Notes on a minibinder for a peptidase C39-like domain

A tyrosine near the start of a helix is the landmark of this site on the target, a peptidase C39-like domain-containing protein from Myxococcales. The helix continues through aliphatic residues and an aspartate to a tryptophan and a histidine, and an 83-residue minibinder lays its strands across it. All structures and outcomes here are computed predictions, and none comes from an experiment.

Target sequence: MYEVGLRLAQTPSRYVLEALLDALAWHNAGWYLEQWEARLRPPKSAAAAGVRWTPDAPAVSAEFQDAPLVFERGWASCGPIAAITVGYARAADRARGVSLEDTHHTHRVVLRLQGQPGLQQQWHAYHQAGARLVDPTATMRRV

Starting binder: MKKLLKKTKHIREYEDEDGNKIISTINIEVYEDDGELLKDIEIYIKVIDKEGKERVSEYVKFTIRYKPDKNVVKFVEKEEKKR

Co-folded model of the target and the binder:
Amino acid sequence: MYEVGLRLAQTPSRYVLEALLDALAWHNAGWYLEQWEARLRPPKSAAAAGVRWTPDAPAVSAEFQDAPLVFERGWASCGPIAAITVGYARAADRARGVSLEDTHHTHRVVLRLQGQPGLQQQWHAYHQAGARLVDPTATMRRV
Amino acid sequence: MKKLLKKTKHIREYEDEDGNKIISTINIEVYEDDGELLKDIEIYIKVIDKEGKERVSEYVKFTIRYKPDKNVVKFVEKEEKKR
Repeated sequence: MYEVGLRLAQTPSRYVLEALLDALAWHNAGWYLEQWEARLRPPKSAAAAGVRWTPDAPAVSAEFQDAPLVFERGWASCGPIAAITVGYARAADRARGVSLEDTHHTHRVVLRLQGQPGLQQQWHAYHQAGARLVDPTATMRRV
Repeated sequence: MKKLLKKTKHIREYEDEDGNKIISTINIEVYEDDGELLKDIEIYIKVIDKEGKERVSEYVKFTIRYKPDKNVVKFVEKEEKKR
């Protein structure tokens, strides 16, 4: 079981959130490569693992949630969900010899809610696959 | 006492939908501390608009503490379990 902690003084910019997800995705990619080296085949995504999507849960700023943690507890917000999908895609590219600068898998963060009293700022994380924008939560139906 | 195991740096340059150039530098130091791994992650962000002007310069540092765990594969193996 992994425990990942992250504390930020304030809500980061969209670009910082994307970089945080990039760091998590590289962490997840390394984890997938280790699993494959050990001849193990974990789920390809949170959706494939049957993870529940919790859209109102605190964002990555409260807990930096890697793939083994998400798979074990069975729920996650959009950031960790996206970072699992991107991490898997990067690991697959790396296993085929694709260099770091040739990966076209990353994240896109879009802000959903801002500025209302009593509401937290919300954002949604997407898998950016080259020109394609994919919502990894689209099949997970939980709200 | 923590012990440094590895340093790596990831640099990405990409363009967003508005034509801004984003330069993301991620520095990672990995430590071993009492059987656990710590990743110190340092992120520098620079955003250059389509006119070539730097609009954003941000810095974030945080730590990920984790213990490598293969029990997630037990979850997958349970799905393959037979009668």

At the start, binder I22, I26, I41, I43, I45, V47 and V60 cover target Y15, V16, A19, L20 and A23, while binder F62 and I64 meet target F64 in a loop. Polar contacts surround this patch. Binder R12 pairs with target D22, binder D16 and E17 pair with target R14, and binder K39 and E58 hydrogen bond to target H27 and S13, respectively. Every change is made in the binder, and each design is built on and compared with the best design so far.

E17I with E79R is predicted to be neutral. The isoleucine gives up salt bridges to target R14 and R108, and position 79 has no lasting contact as either residue. Those bridges may be worth little, as is common for charges exposed to water. Neither change is kept.

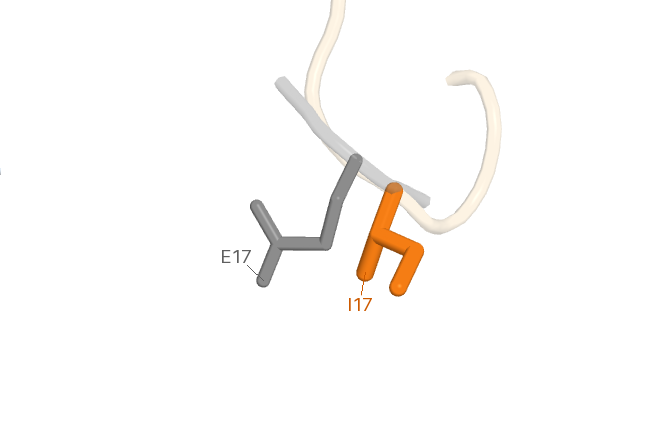
E17I, with the old binder laid onto the new pose, the old side chain gray and the new one orange; target residues, blue in close-ups, are too distant to appear. In every panel, a dashed line is a polar contact in that particular model; the text follows the consensus of the predictions, so the two can differ.

R12Y with E17D is expected to hurt binding. The arginine had paired with target D22 and hydrogen bonded to target T106, but the new complex cannot be placed reliably. Since position 17 has just tolerated a harsher change, losing the arginine is the likelier cause.

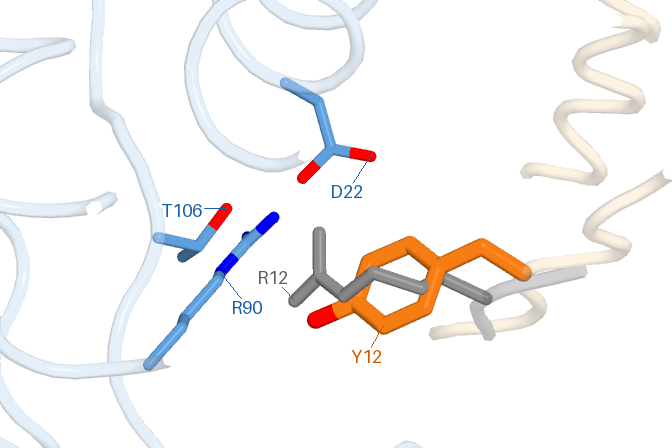
R12Y beside target D22, R90 and T106.

I43V leaves predicted affinity about the same. The shorter side chain keeps target A19 but lets go of target L20, which binder V60 picks up as the pose shifts. Such repacking may offset the missing methyl group. The starting binder remains the best design so far.

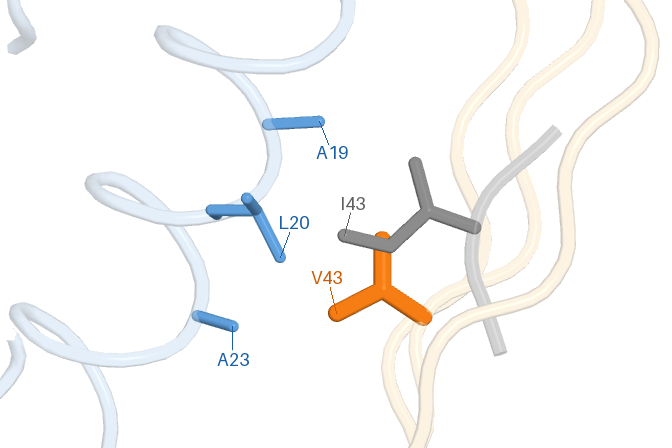
I43V with target A19, L20 and A23.

With R12K, I45V, V60L and E79F together, predicted affinity is higher. The lysine preserves the links to target D22 and T106 without the arginine's closeness to the positive target R90. Binder V45 keeps target Y15 and V16 but releases A19, while binder L60 extends beyond target V16 to L8 and L20. Binder F79 finds target W26, although binder F62 and I64 leave target F64. Less repulsion and broader nonpolar coverage are both plausible reasons, and no single change can take the credit. All four are carried forward.

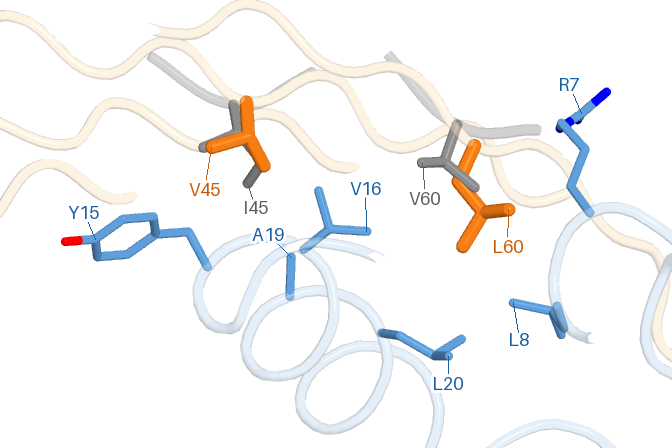
V60L and I45V among target R7, L8, Y15, V16, A19 and L20.

I64K is predicted to be strongly deleterious. The isoleucine has no stable contact at this stage, whereas the lysine lies against target F64 and forms a salt bridge with target D66. However, the pose moves and binder Y66 loses target H27. Placing a charge at the edge of the nonpolar patch may cost more than the bridge returns.

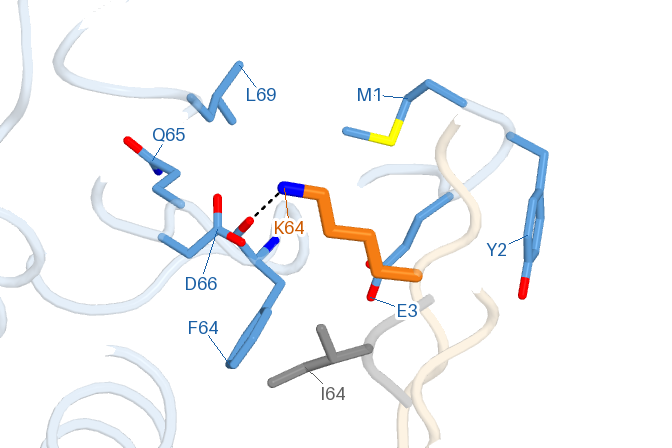
I64K near target F64, Q65, D66 and L69.

F62Y is predicted to impair binding. The ring stays on target L20 and adds target L6 in a shifted pose. One reading is that the hydroxyl is poorly accommodated between leucines, whose side chains offer no hydrogen bond partner. Phenylalanine stays.

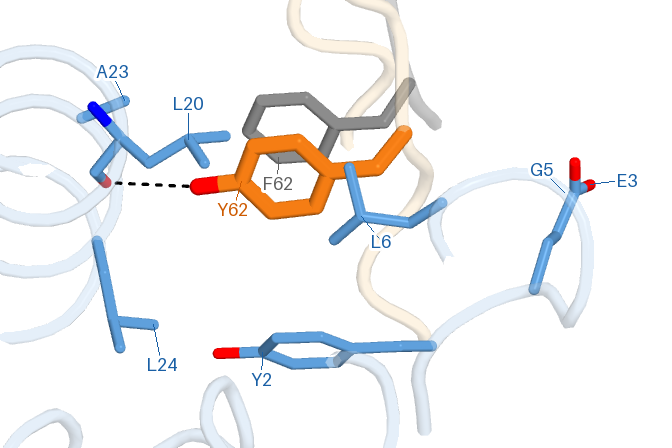
F62Y with nearby target residues, including L6, L20, A23 and L24.

Combining E17K, I22V, K78G and K82R has a neutral predicted effect. Binder V22 still rests on target Y15, and position 82 goes from a glancing contact to no steady one. The salt bridges from position 17 to target R14 and R108 vanish, as does that from position 78 to target E37. These peripheral pairs look dispensable, though opposing effects could be cancelling. The set is not adopted.

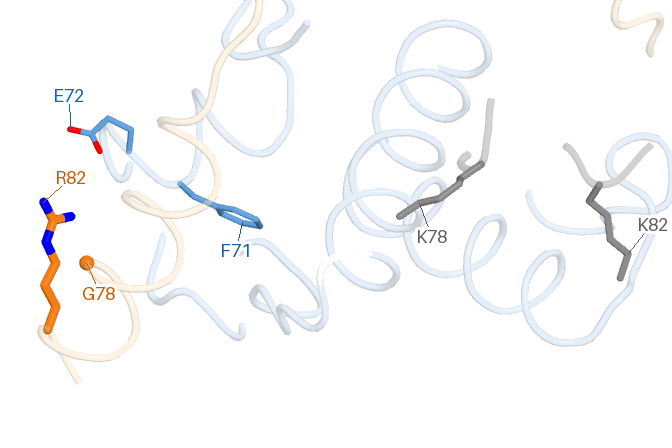
K82R and K78G with target F71 and E72, the old binder laid onto the new pose.

K12L with I22S gives much lower predicted affinity. The leucine cannot reproduce the lysine's polar bonds to target D22 and T106, and the serine offers little surface to target Y15, where the isoleucine sat. Either loss could matter, and the modelled pose is too uncertain to show what replaces those contacts.

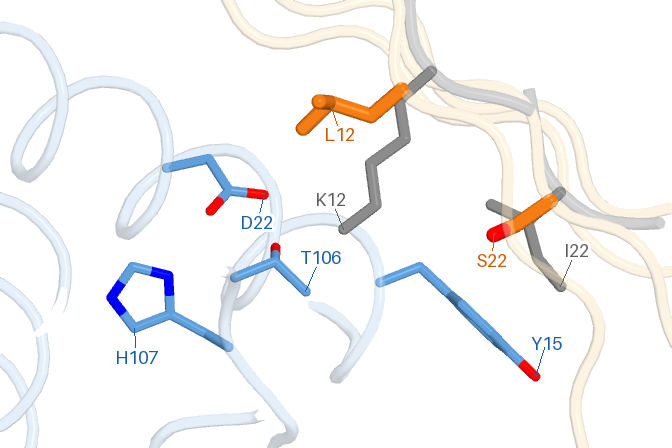
K12L and I22S with target Y15, D22, T106 and H107.

S24T is expected neither to help nor to hurt. The serine only grazes target A19, and threonine's extra methyl group brings the side chain into proper contact. That small addition apparently counts for little, so the best design so far keeps its serine.

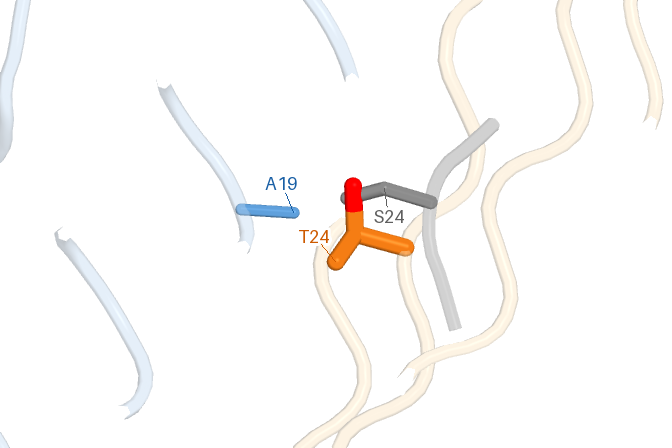
S24T next to target A19.

K12F with F62W is far inferior by the score, and no dependable pose emerges. The first change removes the charge facing target D22, while the second puts a larger ring where phenylalanine met target L20. A lost salt bridge and crowding are both possible, and this design cannot separate them.

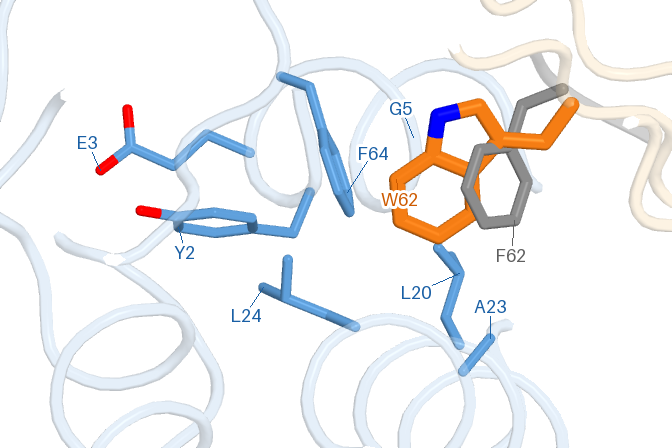
F62W with target residues including L20, A23, L24 and F64.

D16T, Y66F, F79W and K81T are together predicted to be deleterious. Binder T16 lies against target Y15 but lacks the aspartate's hydrogen bond to it and its salt bridge to target R14, which binder E17 also loses. Binder W79 fails to hold target W26, binder F66 keeps target H27, and position 81 stays unengaged. The losses around positions 16 and 79 are the likeliest causes, though neither is isolated.

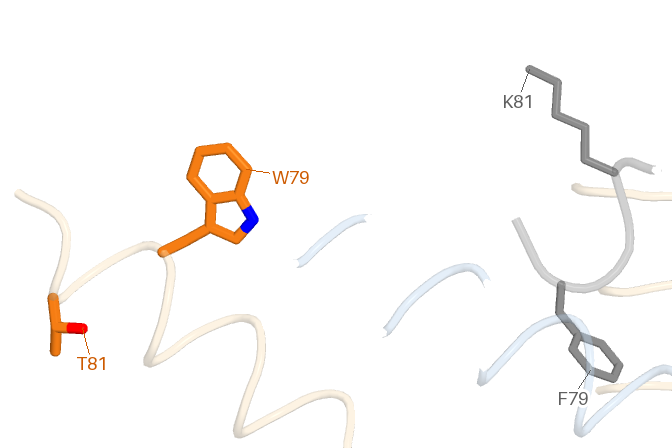
F79W and K81T, the old binder laid onto the new pose, with no target residue in range.

For K39Y, predicted affinity is lower. The tyrosine keeps a hydrogen bond to target H27, leans on that ring and adds a bond to target D66, yet the binder adopts a different pose. The bulkier side chain may gain these local contacts at the expense of the overall fit.

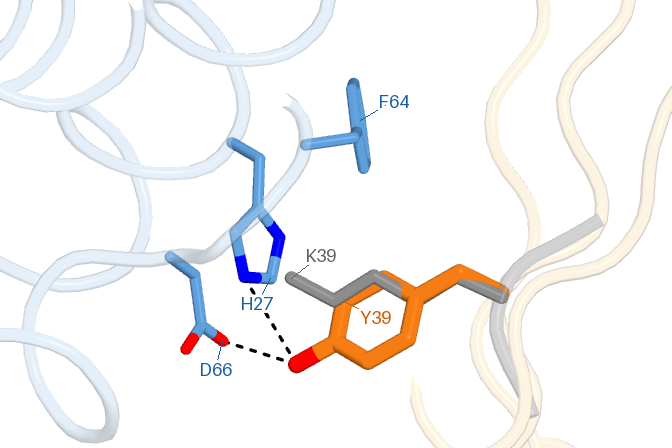
K39Y with target H27, F64 and D66, the old binder overlaid on the new pose.

D69G is predicted to be strongly beneficial. Neither residue holds a steady contact from this binder loop, so the effect is probably indirect. As the pose adjusts, binder K12 gains a hydrogen bond to the backbone of target H107, and binder F62 and I64 return to target F64. Glycine allows backbone angles that other residues resist, which may let the loop turn and the strands settle. This becomes the best design so far.

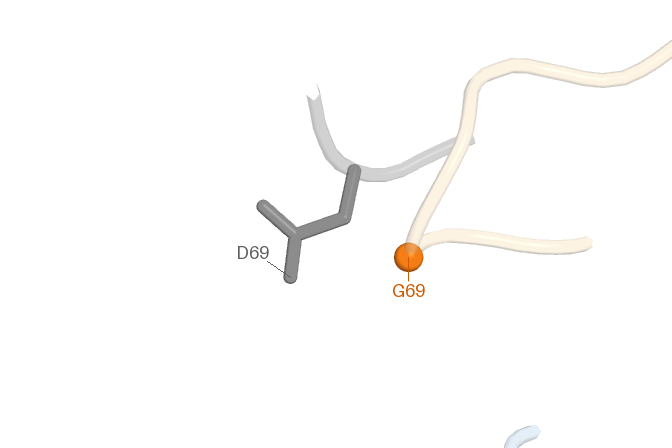
D69G, the old binder overlaid on the new pose, with no target residue near enough to draw.

I64V with K74A is predicted to improve binding. The valine keeps target F64, and position 74 goes from brushing target Y2 and E3 to brushing target V4, G5, L6 and F64. Binder H10 gains a hydrogen bond to target W26 and binder E58 engages target S13 more fully, while binder F75 and E77 lose target F64 and L8, respectively. Smaller side chains may ease the fit, but their shares are unknown. Both changes are carried forward.

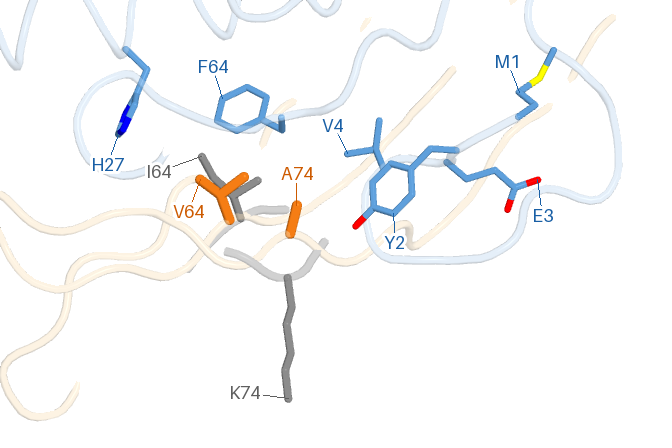
K74A and I64V with target M1, Y2, E3, V4, H27 and F64.

E58L with E77K is expected to hurt binding greatly. The leucine retains target V16 but cannot make the glutamate's hydrogen bonds to the side chain and backbone of target S13. Binder K77 only skims target R7. Elsewhere, binder D16 loses its bridge to target R14, and new contacts from binder Y66 to target E34 do not appear to compensate. The lost bonds at position 58 are the leading suspect, although the lysine may contribute.

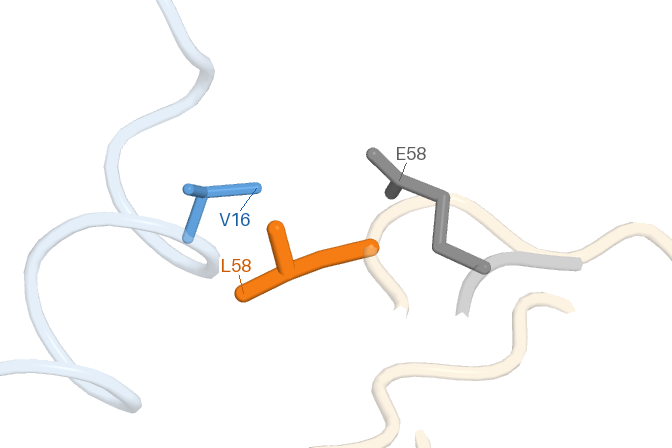
E58L beside target V16, the old binder laid onto the new pose.

K39R lowers predicted affinity sharply. The arginine preserves the hydrogen bond to target H27, lies against it and adds a salt bridge to target E34. Meanwhile binder I26, I41 and Y14 lose target A19, A23 and R108, respectively. As with tyrosine here, a larger group seems to gain contacts at the rim while disturbing the fit elsewhere.

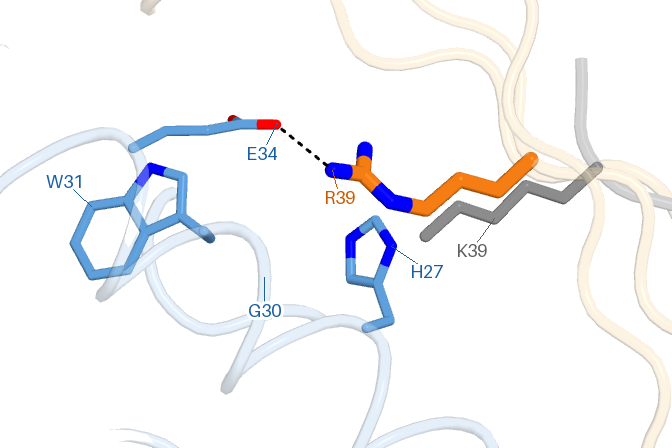
K39R with target H27, G30, W31 and E34.

K12L alone is predicted to impair binding severely. The salt bridge to target D22 and the hydrogen bonds to target T106 and H107 all disappear, leaving a leucine that scarcely reaches the aspartate. This isolates position 12 and suggests that its positive, hydrogen-bonding tip matters, consistent with the earlier designs carrying tyrosine, leucine or phenylalanine there.

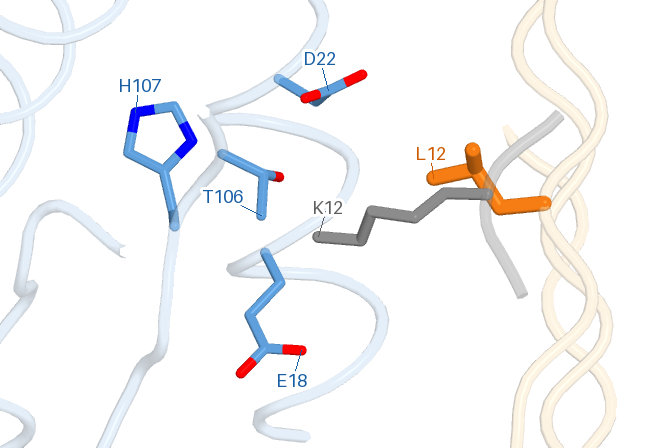
K12L with target E18, D22, T106 and H107.

G69H is far inferior by the score. The glycine lies just within reach of target W31, E34 and P68, whereas the histidine finds no stable partner. The pose shifts, and binder K12, Y14 and V72 lose their packing against target T106, R108 and F64, respectively. With both aspartate and histidine well behind glycine, the loop probably needs either its flexibility or its small size.

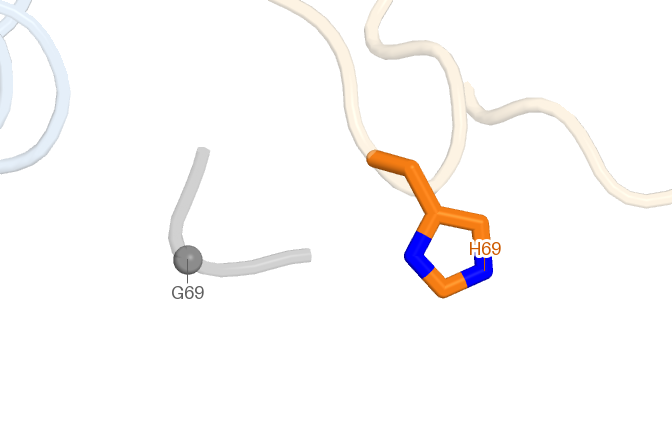
G69H, the old binder laid onto the new pose, with no target residue close enough to show.

The best design overall carries R12K, I45V, V60L, I64V, D69G, K74A and E79F. Its predicted affinity is much higher than that of the starting binder, and its interface is modelled with confidence.

Final binder: MKKLLKKTKHIKEYEDEDGNKIISTINIEVYEDDGELLKDIEIYVKVIDKEGKERVSEYLKFTVRYKPGKNVVAFVEKFEKKR

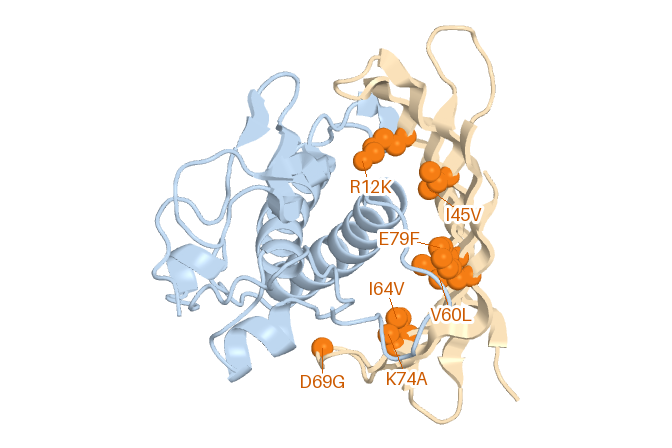
The whole final complex, with the target pale blue, the binder pale orange and side chains that differ from the start as orange spheres.

Against this target, the predictions favor a nonpolar strand surface over the helix. Binder I22, I26, I41, I43, V45, V47 and L60 cover target Y15, V16, A19, L20 and A23, and some trimming of isoleucine to valine is tolerated. Binder F62, V64 and V72 gather at target F64, while binder V76 and F79 end up on the loop around target L8. A hydroxyl on the ring at binder position 62 and a lysine at 64 are best avoided.

Around that surface, the predictions favor particular polar groups. The clearest case is lysine at binder position 12, facing target D22, T106 and H107, where a nonpolar replacement is costly. Binder position 39 prefers lysine to arginine or tyrosine opposite target H27. Combined changes also point, less firmly, to keeping binder D16 for target R14 and Y15 and binder E58 for target S13, whereas the charge at binder position 17 appears optional. The predictions also favor glycine in the binder loop at position 69, and they disfavor larger rim residues that add local contacts while unsettling the rest of the interface.